The target was a DUF3850 domain-containing protein from Rosenbergiella, possibly represented here by a single domain. The site lay where a helical stretch near its C-terminus met several strands and adjoining loops. The binder was a 124-residue nanobody, and residues were numbered sequentially along each chain, without an antibody numbering scheme. All structures and binding effects, however plausible, were computed and not measured.

Target sequence: MAVIHELKINPEYFVEVKDGRKKAELRKADREFLRGDYLLLREWNGYRFDRQLPVKVTHILPVRDFIPGGDDWVIMSFRMVTLDDISEIISAKVNDAGESL

Starting nanobody, the first working design: QVKLEESGGGLVQAGGSLRLSCAASERFDFLYAMAWFRQAPGAEREFVAVISWSGGSTYYADSVKGRFTISRDNAKVTVYLQMNNLKREDTAVYFCAVENLFSTRLNRDKPDYWGQGTQVTVSS

Structure prediction before any mutation:
């Protein structure tokens, strides 16, 4: 099943993703990110979380292949979540062990 | 705190129909889904149906496909379960629930919102 990753994002960048202009994130790979995973981008204003926006990872580019010192970094390309993606998530939750956990 | 209130349960003859309602005390955004679960005596709670808050996605347990229909009314924050061609096996307490679709696995203990349940009894 695809994994959902919560990531903090600055409000300036959140707006760019929401408006469809920003379609990639540069992140330290402190966990395994895979194509087909979801990112829940949580807008963080310095005090509290505000809006959230789900996106689906479509491509992973390891930075180390291109830039010295990039060993722990990846560029994740993503797209907006669709109704088909929501259906897939619901289906996966329904199929887990008879509980919605 | 969100409250969920189920209604519409009762006694019905096999082959009959019932319509369950679940009213939420507040609105949810598209990140959430509303679902129905049921629990027969001596059994574990089982999934019945789910609808995304956007209304575009519905899913049903195999045992109820073609007989049950989940729907919602955004104006009243209400979800319905239309149950047709009821069978004795459908006898259970039916629970309404609300789930965040994008909660992480680490946050699976985040409170799901559950109603207290409504009894459906199907007689011969």
């Amino acid at each position: 099943m695809a994994v959902i990753h919560e990531l903090k994002i600055n409000p300036e960048y959140f707006v760019e993703v929401k408006d469809g202009r920003k379609k990639a994130e540069l992140r330290k790979a402190d966990r395994e990110f895979l194509r087909g995973d979801y990112l829940l981008l949580r807008e963080w204003n310095g005090y509290r979380f505000d809006r959230q926006l789900p996106v689906k990872v479509t491509h992973i580019l390891p930075v180390r292949d291109f830039i010295p010192g990039g060993d722990d970094w990846v560029i994740m390309s993503f797209r907006m979540v669709t109704l088909d993606d929501i259906s897939e998530i619901i289906s996966a939750k329904v199929n887990d062990a008879g509980e919605s956990l | 705190q969100v409250k969920l209130e189920e209604s519409g349960g009762g006694l019905v003859q096999a082959g009959g129909s019932l319509r369950l309602s679940c009213a939420a005390s507040e609105r949810f955004d598209f990140l959430y889904a509303m679902a129905w679960f049921r629990q027969a005596p001596g059994a574990e709670r089982e999934f019945v149906a789910v609808i995304s808050w956007s209304g575009g996605s519905t899913y049903y347990a195999d045992s109820v496909k073609g007989r049950f229909t989940i729907s919602r009314d955004n104006a009243k924050v209400t979800v319905y379960l239309q149950m047709n061609n009821l069978k004795r096996e459908d006898t259970a307490v039916y629970f309404c629930a609300v789930e965040n679709l994008f909660s992480t696995r680490l946050n699976r203990d985040k409170p799901d919102y559950w109603g207290q349940g409504t009894q459906v009894t199907v007689s011969s």

## Candidate 1

With L101W and T104Y in CDR3, affinity was estimated to be lower than that of the working design. Binder L101 had rested against target I86, I89 and I90, and T104 against target E6. The aromatic rings may have been too bulky, but the variant could not be placed reliably, so this remained conjecture.

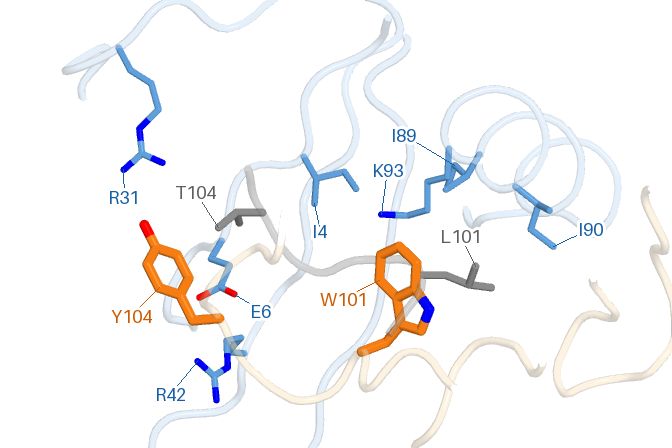
T104Y and L101W, laid onto the earlier pose near target E6, I89 and I90, with old side chains gray, new ones orange and target residues blue. The close-ups each come from a single predicted structure, whose polar contacts are dashed; the text follows the consensus of the predictions, so the two can differ.

## Candidate 2

For Y59W in CDR2 and F102L in CDR3, predicted binding worsened. Y59 had hydrogen-bonded to the backbone of target S87, while F102 lay among hydrophobic target residues including I4, P54, V81 and I86. Tryptophan lacks the hydroxyl and leucine the broad ring, but no dependable pose emerged to show which mattered.

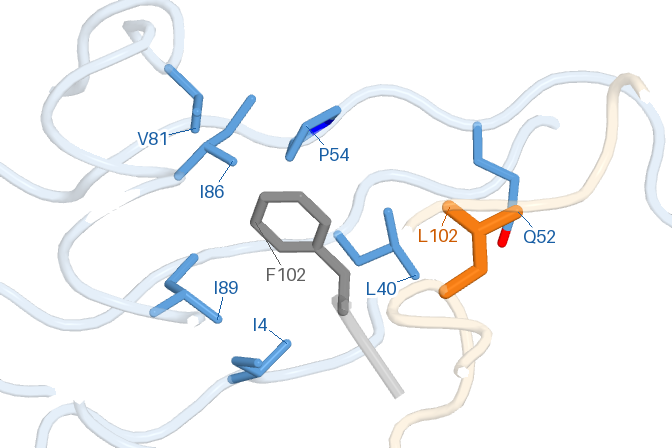
F102L, laid onto the earlier pose among target I4, L40, P54, V81, I86 and I89.

## Candidate 3

The replacements S52I in CDR2 and T104N in CDR3 weakened the modelled interaction. S52 had grazed target I86 and I90, and T104 had met target E6. The variant's position was uncertain, and these modest contacts did not explain the loss.

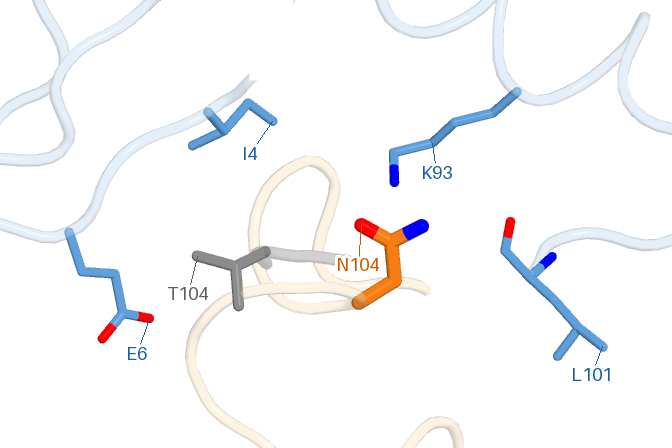
T104N, laid onto the earlier pose near target I4, E6 and K93.

## Candidate 4

After S52G in CDR2 and D109I in CDR3, the binder showed a predicted gain in affinity. The pose shifted, with G52 only brushing target I90. Where D109 had made no lasting contact, I109 settled against target K93 and V94. Isoleucine plausibly suited the valine and the hydrocarbon stem of the lysine, although the glycine may also have contributed. Both replacements entered the working design.

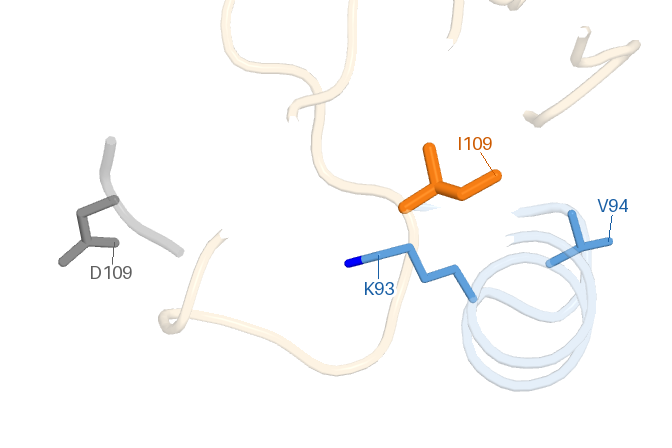
D109I beside target K93 and V94, with the old binder laid onto the new pose.

## Candidate 5

According to the model, F30I in CDR1 with the CDR3 reversion I109D likely diminished binding. F30 had lain against target P54, and I109 against target K93 and V94. No reliable pose was obtained. The loss was consistent with a useful hydrophobic contact at binder position 109, but did not isolate it.

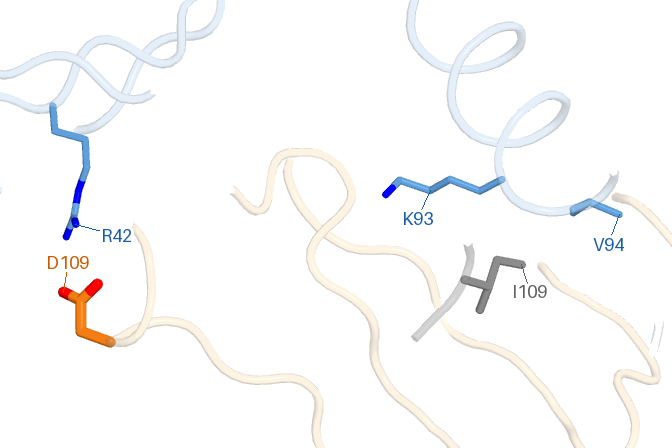
I109D, laid onto the earlier pose near target K93 and V94.

## Candidate 6

After F30I in CDR1 and N107R in CDR3, computed affinity was higher. Binder residue 30 exchanged target P54 for I86, a chemically suitable partner for isoleucine. R107, much like the asparagine before it, only skimmed target A92, K93 and D96, though its charge may have complemented the aspartate. Both were kept, and the tolerance of F30I here made I109D the likelier liability in candidate 5.

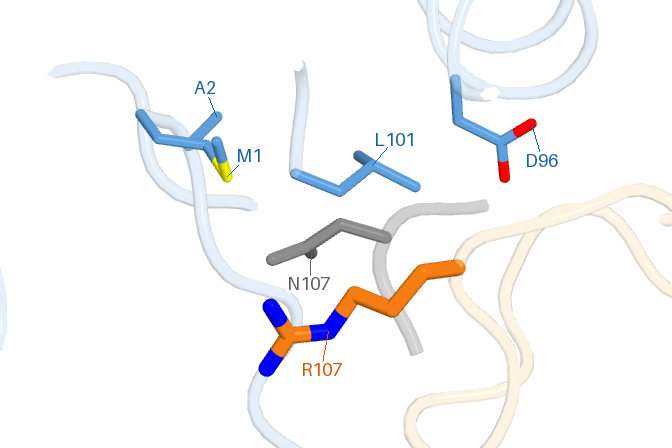
N107R near target M1, A2, D96 and L101.

## Candidate 7

The affinity of the CDR1 variant L31M was estimated to exceed that of the working design. L31 had contacted target P54, whereas M31 also reached target L40 and Q52, and neighboring I30 gained target L83. The longer, flexible methionine probably fitted this strand surface more closely. L31M was carried forward.

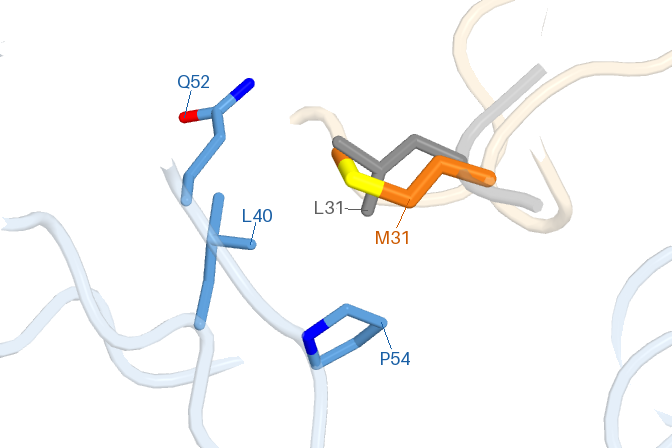
L31M beside target L40, Q52 and P54.

## Candidate 8

With Y59H in CDR2, predicted binding held about steady. Histidine preserved the contacts with target I90, S91 and V94 but lost the hydrogen bond to the S87 backbone. Elsewhere, binder R107 formed a salt bridge with target D96, and binder R108 met target L101. Either the hydrogen bond mattered little or these gains offset it. The working design retained Y59.

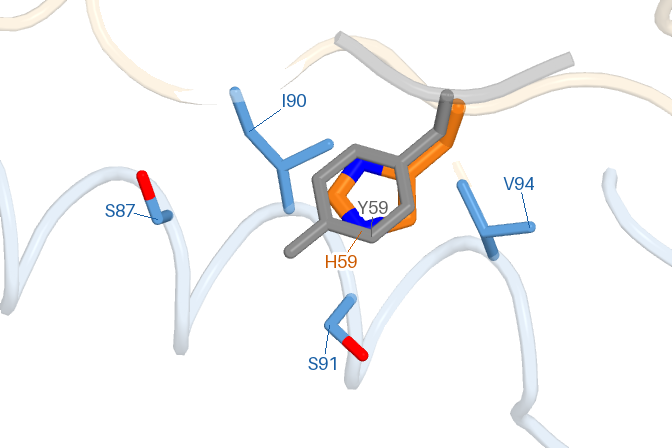
Y59H beside target S87, I90, S91 and V94.

## Candidate 9

F102L in CDR3, this time alone, greatly weakened the predicted interaction. F102 had touched target I4, Y38, P54, V81, I86 and I89, whereas leucine reached only I4 and L40. The phenyl ring appeared to span a hydrophobic hollow between strands and helix that the smaller side chain could not fill. F102 stayed.

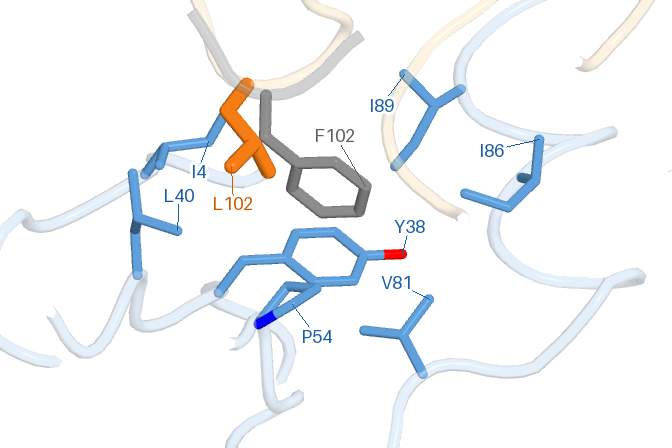
F102L among target I4, Y38, L40, P54, V81, I86 and I89.

## Candidate 10

After G56R in CDR2 and S103I in CDR3, the binder showed a predicted loss of affinity. R56 turned a glancing contact with target L83 into a firmer one, and binder S54 also met L83, while I103 remained as peripheral as the serine. However, binder V50 lost target I90, and R107 lost target D96. The added bulk may have disturbed more useful contacts than it supplied.

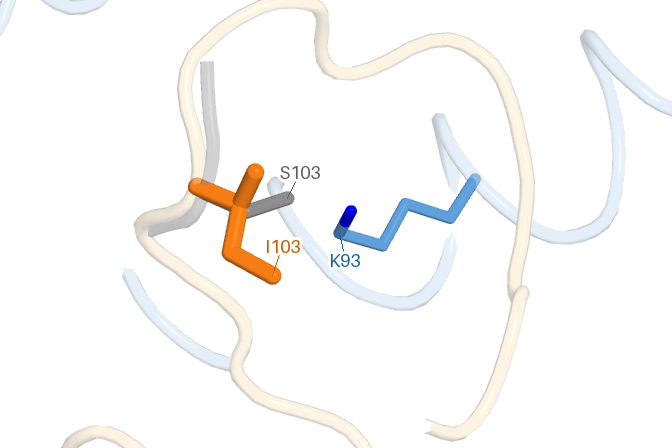
S103I near target K93.

## Candidate 11

The model indicated that V50T in CDR2 with N100Y in CDR3 likely diminished binding severely. V50 had leaned on target I90, and N100 had lightly touched target Q52 and K93. A hydroxyl against isoleucine or crowding by tyrosine could have been responsible, but the pose was too uncertain to tell.

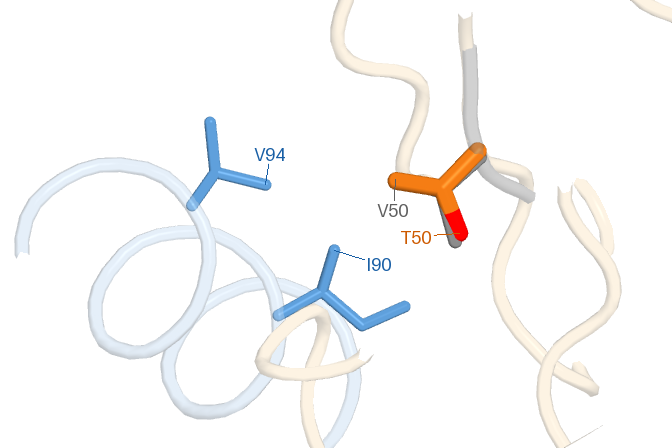
V50T, laid onto the earlier pose near target I90 and V94.

## Candidate 12

After A33K in CDR1 and I109K in CDR3, computed affinity was far lower. A33 had sat at the edge of target I90, and I109 against target K93. The variant had no trustworthy placement, though long cationic side chains would be expected to suit neither a hydrophobic surface nor another lysine.

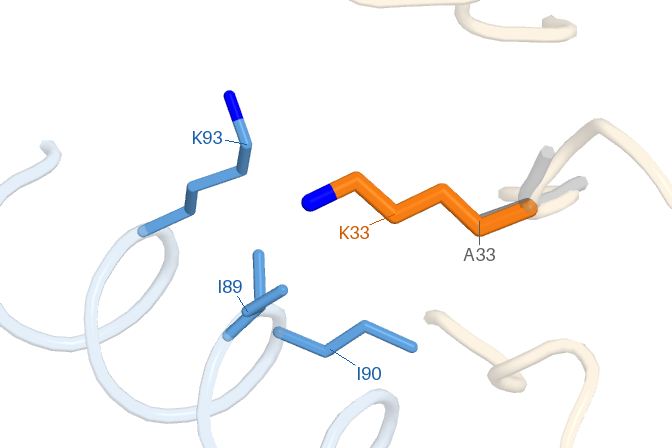
A33K, laid onto the earlier pose near target I89, I90 and K93.

## Candidate 13

With S54L in CDR2 and L106S in CDR3, affinity was estimated to rise above that of the working design. Binder residue 54 stayed in marginal contact with target L83. Residue 106 traded its contact with target I4 for a backbone hydrogen bond to target K93, and binder T104 took up I4. R107's contact with target D96 became a salt bridge, while M31 lost target L40. The new polar interactions may have outweighed the lost packing, and both replacements were adopted.

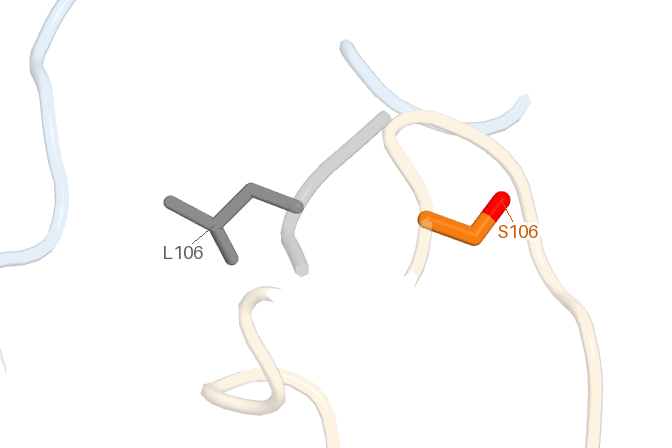
L106S, with the old binder laid onto the new pose and no target residue close enough to be drawn.

## Candidate 14

For E99W and R108D, both in CDR3, predicted binding worsened. Binder E99 had formed a salt bridge with target K93, which tryptophan could only lie against. R108 had been loosely near target K93, V94 and D96, whereas D108 made no persistent contact. Binder S106 also lost its hydrogen bond, and R105 came close to the like-charged target R42. Poorer charge complementarity was a plausible cause.

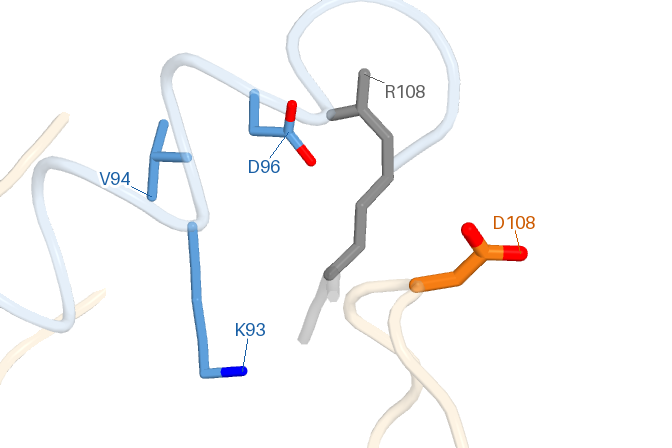
R108D near target K93, V94 and D96.

## Candidate 15

T104Q in CDR3 left the modelled interaction essentially unchanged. Glutamine kept the contact with target I4 but gave up threonine's packing and hydrogen bond with target E6, suggesting that these contributed little. The replacement was not kept.

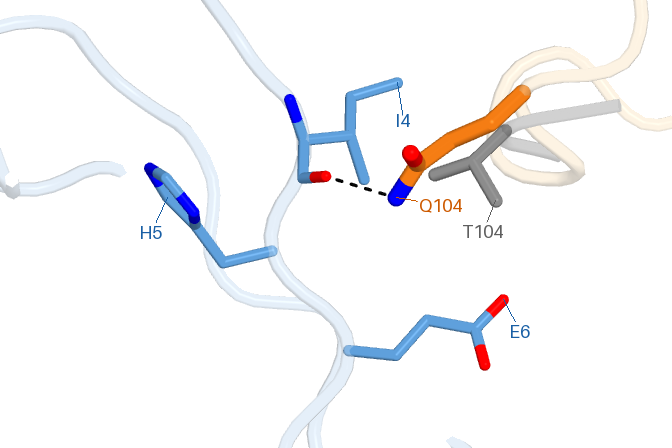
T104Q beside target I4, H5 and E6.

## Candidate 16

After S103T and T104S in CDR3, the binder showed a predicted gain over the working design. Binder residue 103 shifted its faint contact from target K93 to L40 and Q52. Residue 104 left target I4 and E6 and merely brushed K93, while binder A33 closed onto target I90. The direct contacts did not explain the gain, which may have reflected better seating of the loops. Both replacements were carried forward.

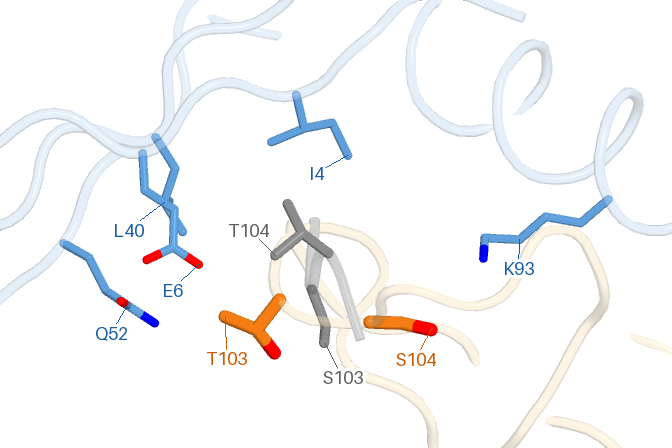
T104S and S103T near target I4, E6, L40, Q52 and K93.

## Candidate 17

According to the model, S104D and R105M in CDR3 likely diminished binding. D104 gained a backbone hydrogen bond to target K93. M105 lay against target I4, Y38 and I89 in place of arginine's salt bridge to E6, and binder A33 lost target I90. The new contacts apparently failed to compensate for those lost.

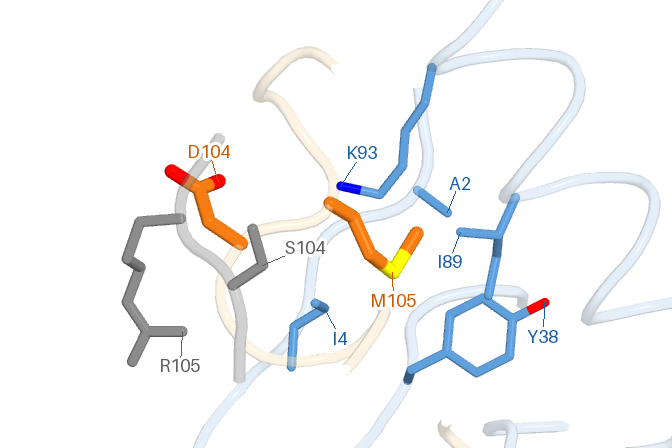
R105M and S104D near target I4, Y38, I89 and K93, with the old binder laid onto the new pose.

## Candidate 18

After G56N in CDR2 and R107W in CDR3, computed affinity was lower. N56 lost glycine's slight contact with target L83 and S87, and binder residue 107 moved from target L101 to target D96 and E99, whose charges tryptophan could not balance. Binder S57 and Y59 rearranged their contacts with target S87. Binder A33 and L101 lost target I90 and I89, respectively, so looser packing on the helix may have contributed.

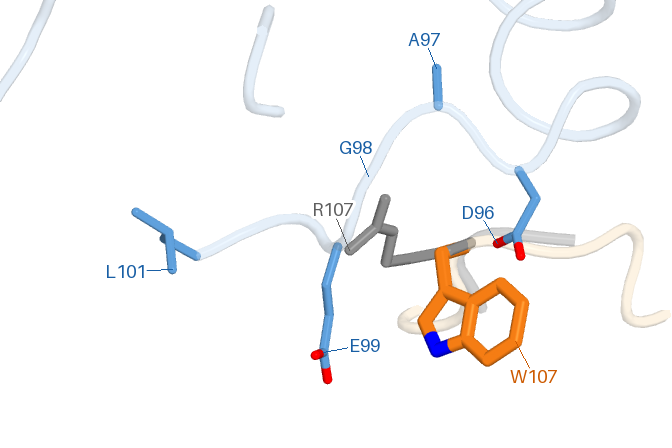
R107W beside target D96, E99 and L101.

## Candidate 19

With I51V and L54D in CDR2, affinity was estimated to fall below that of the working design. Binder residue 51 lost its faint contact with target I90, and D54 pressed against target L83, probably a poor environment for a carboxylate. Binder I30 lost target T82, and the hydrogen bond to target S87 from S57 gave way to one from Y59. Neither replacement was kept.

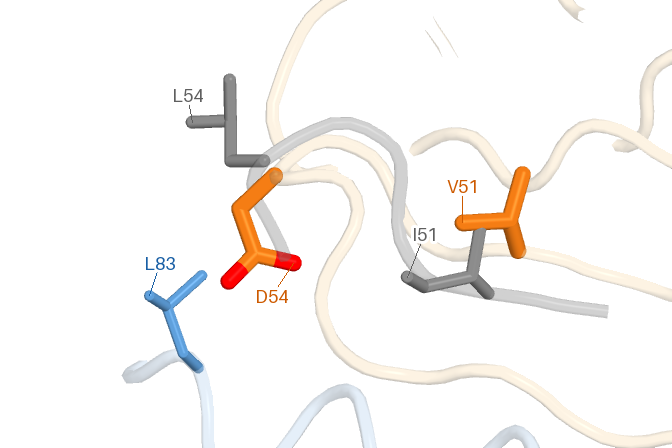
L54D and I51V near target L83.

## The final design and the target's preferences

Candidate 16 was the best design overall, with a confidently modelled interface and far stronger predicted binding than the starting nanobody. It carried F30I, L31M, S52G, S54L, S103T, T104S, L106S, N107R and D109I.

Final sequence: QVKLEESGGGLVQAGGSLRLSCAASERFDIMYAMAWFRQAPGAEREFVAVIGWLGGSTYYADSVKGRFTISRDNAKVTVYLQMNNLKREDTAVYFCAVENLFTSRSRRIKPDYWGQGTQVTVSS

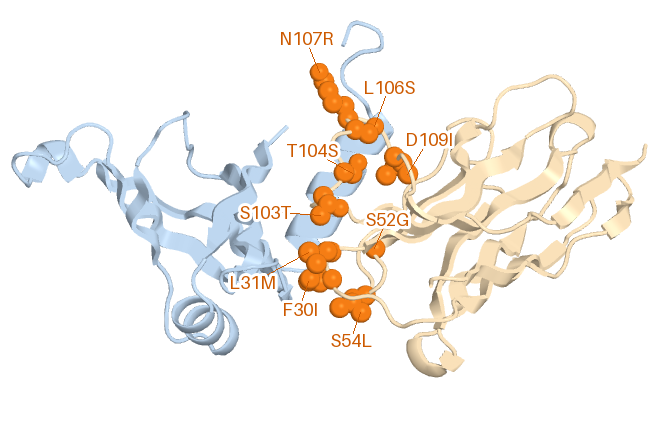
The final complex, with the target pale blue, the binder pale orange and side chains that differ from the start as orange spheres.

The predictions favored a hydrophobic center built on binder F102, whose ring lay among target I4, Y38, L40, P54, V81, I86 and I89. This position and M31, against target Q52 and P54, had the clearest support from single replacements. Nonpolar binder side chains also covered the target's helical stretch: I30 at L83 and I86, A33 and V50 at I90, L101 at I86, I89 and I90, I109 at K93, and framework F47 at V94. Either tyrosine or histidine served at binder position 59.

Around this center, the favored design paired binder E99 with target K93, R105 with E6 and R108 with D96, and kept small polar residues at binder positions 103, 104 and 106. The predictions argued most clearly against shrinking F102 to leucine. Less certainly, because the replacements came in pairs, they disfavored charge at binder positions 33, 54 and 109, added polarity at 50, a bulky ring at 101, and the exchange of salt bridges for hydrophobic contacts.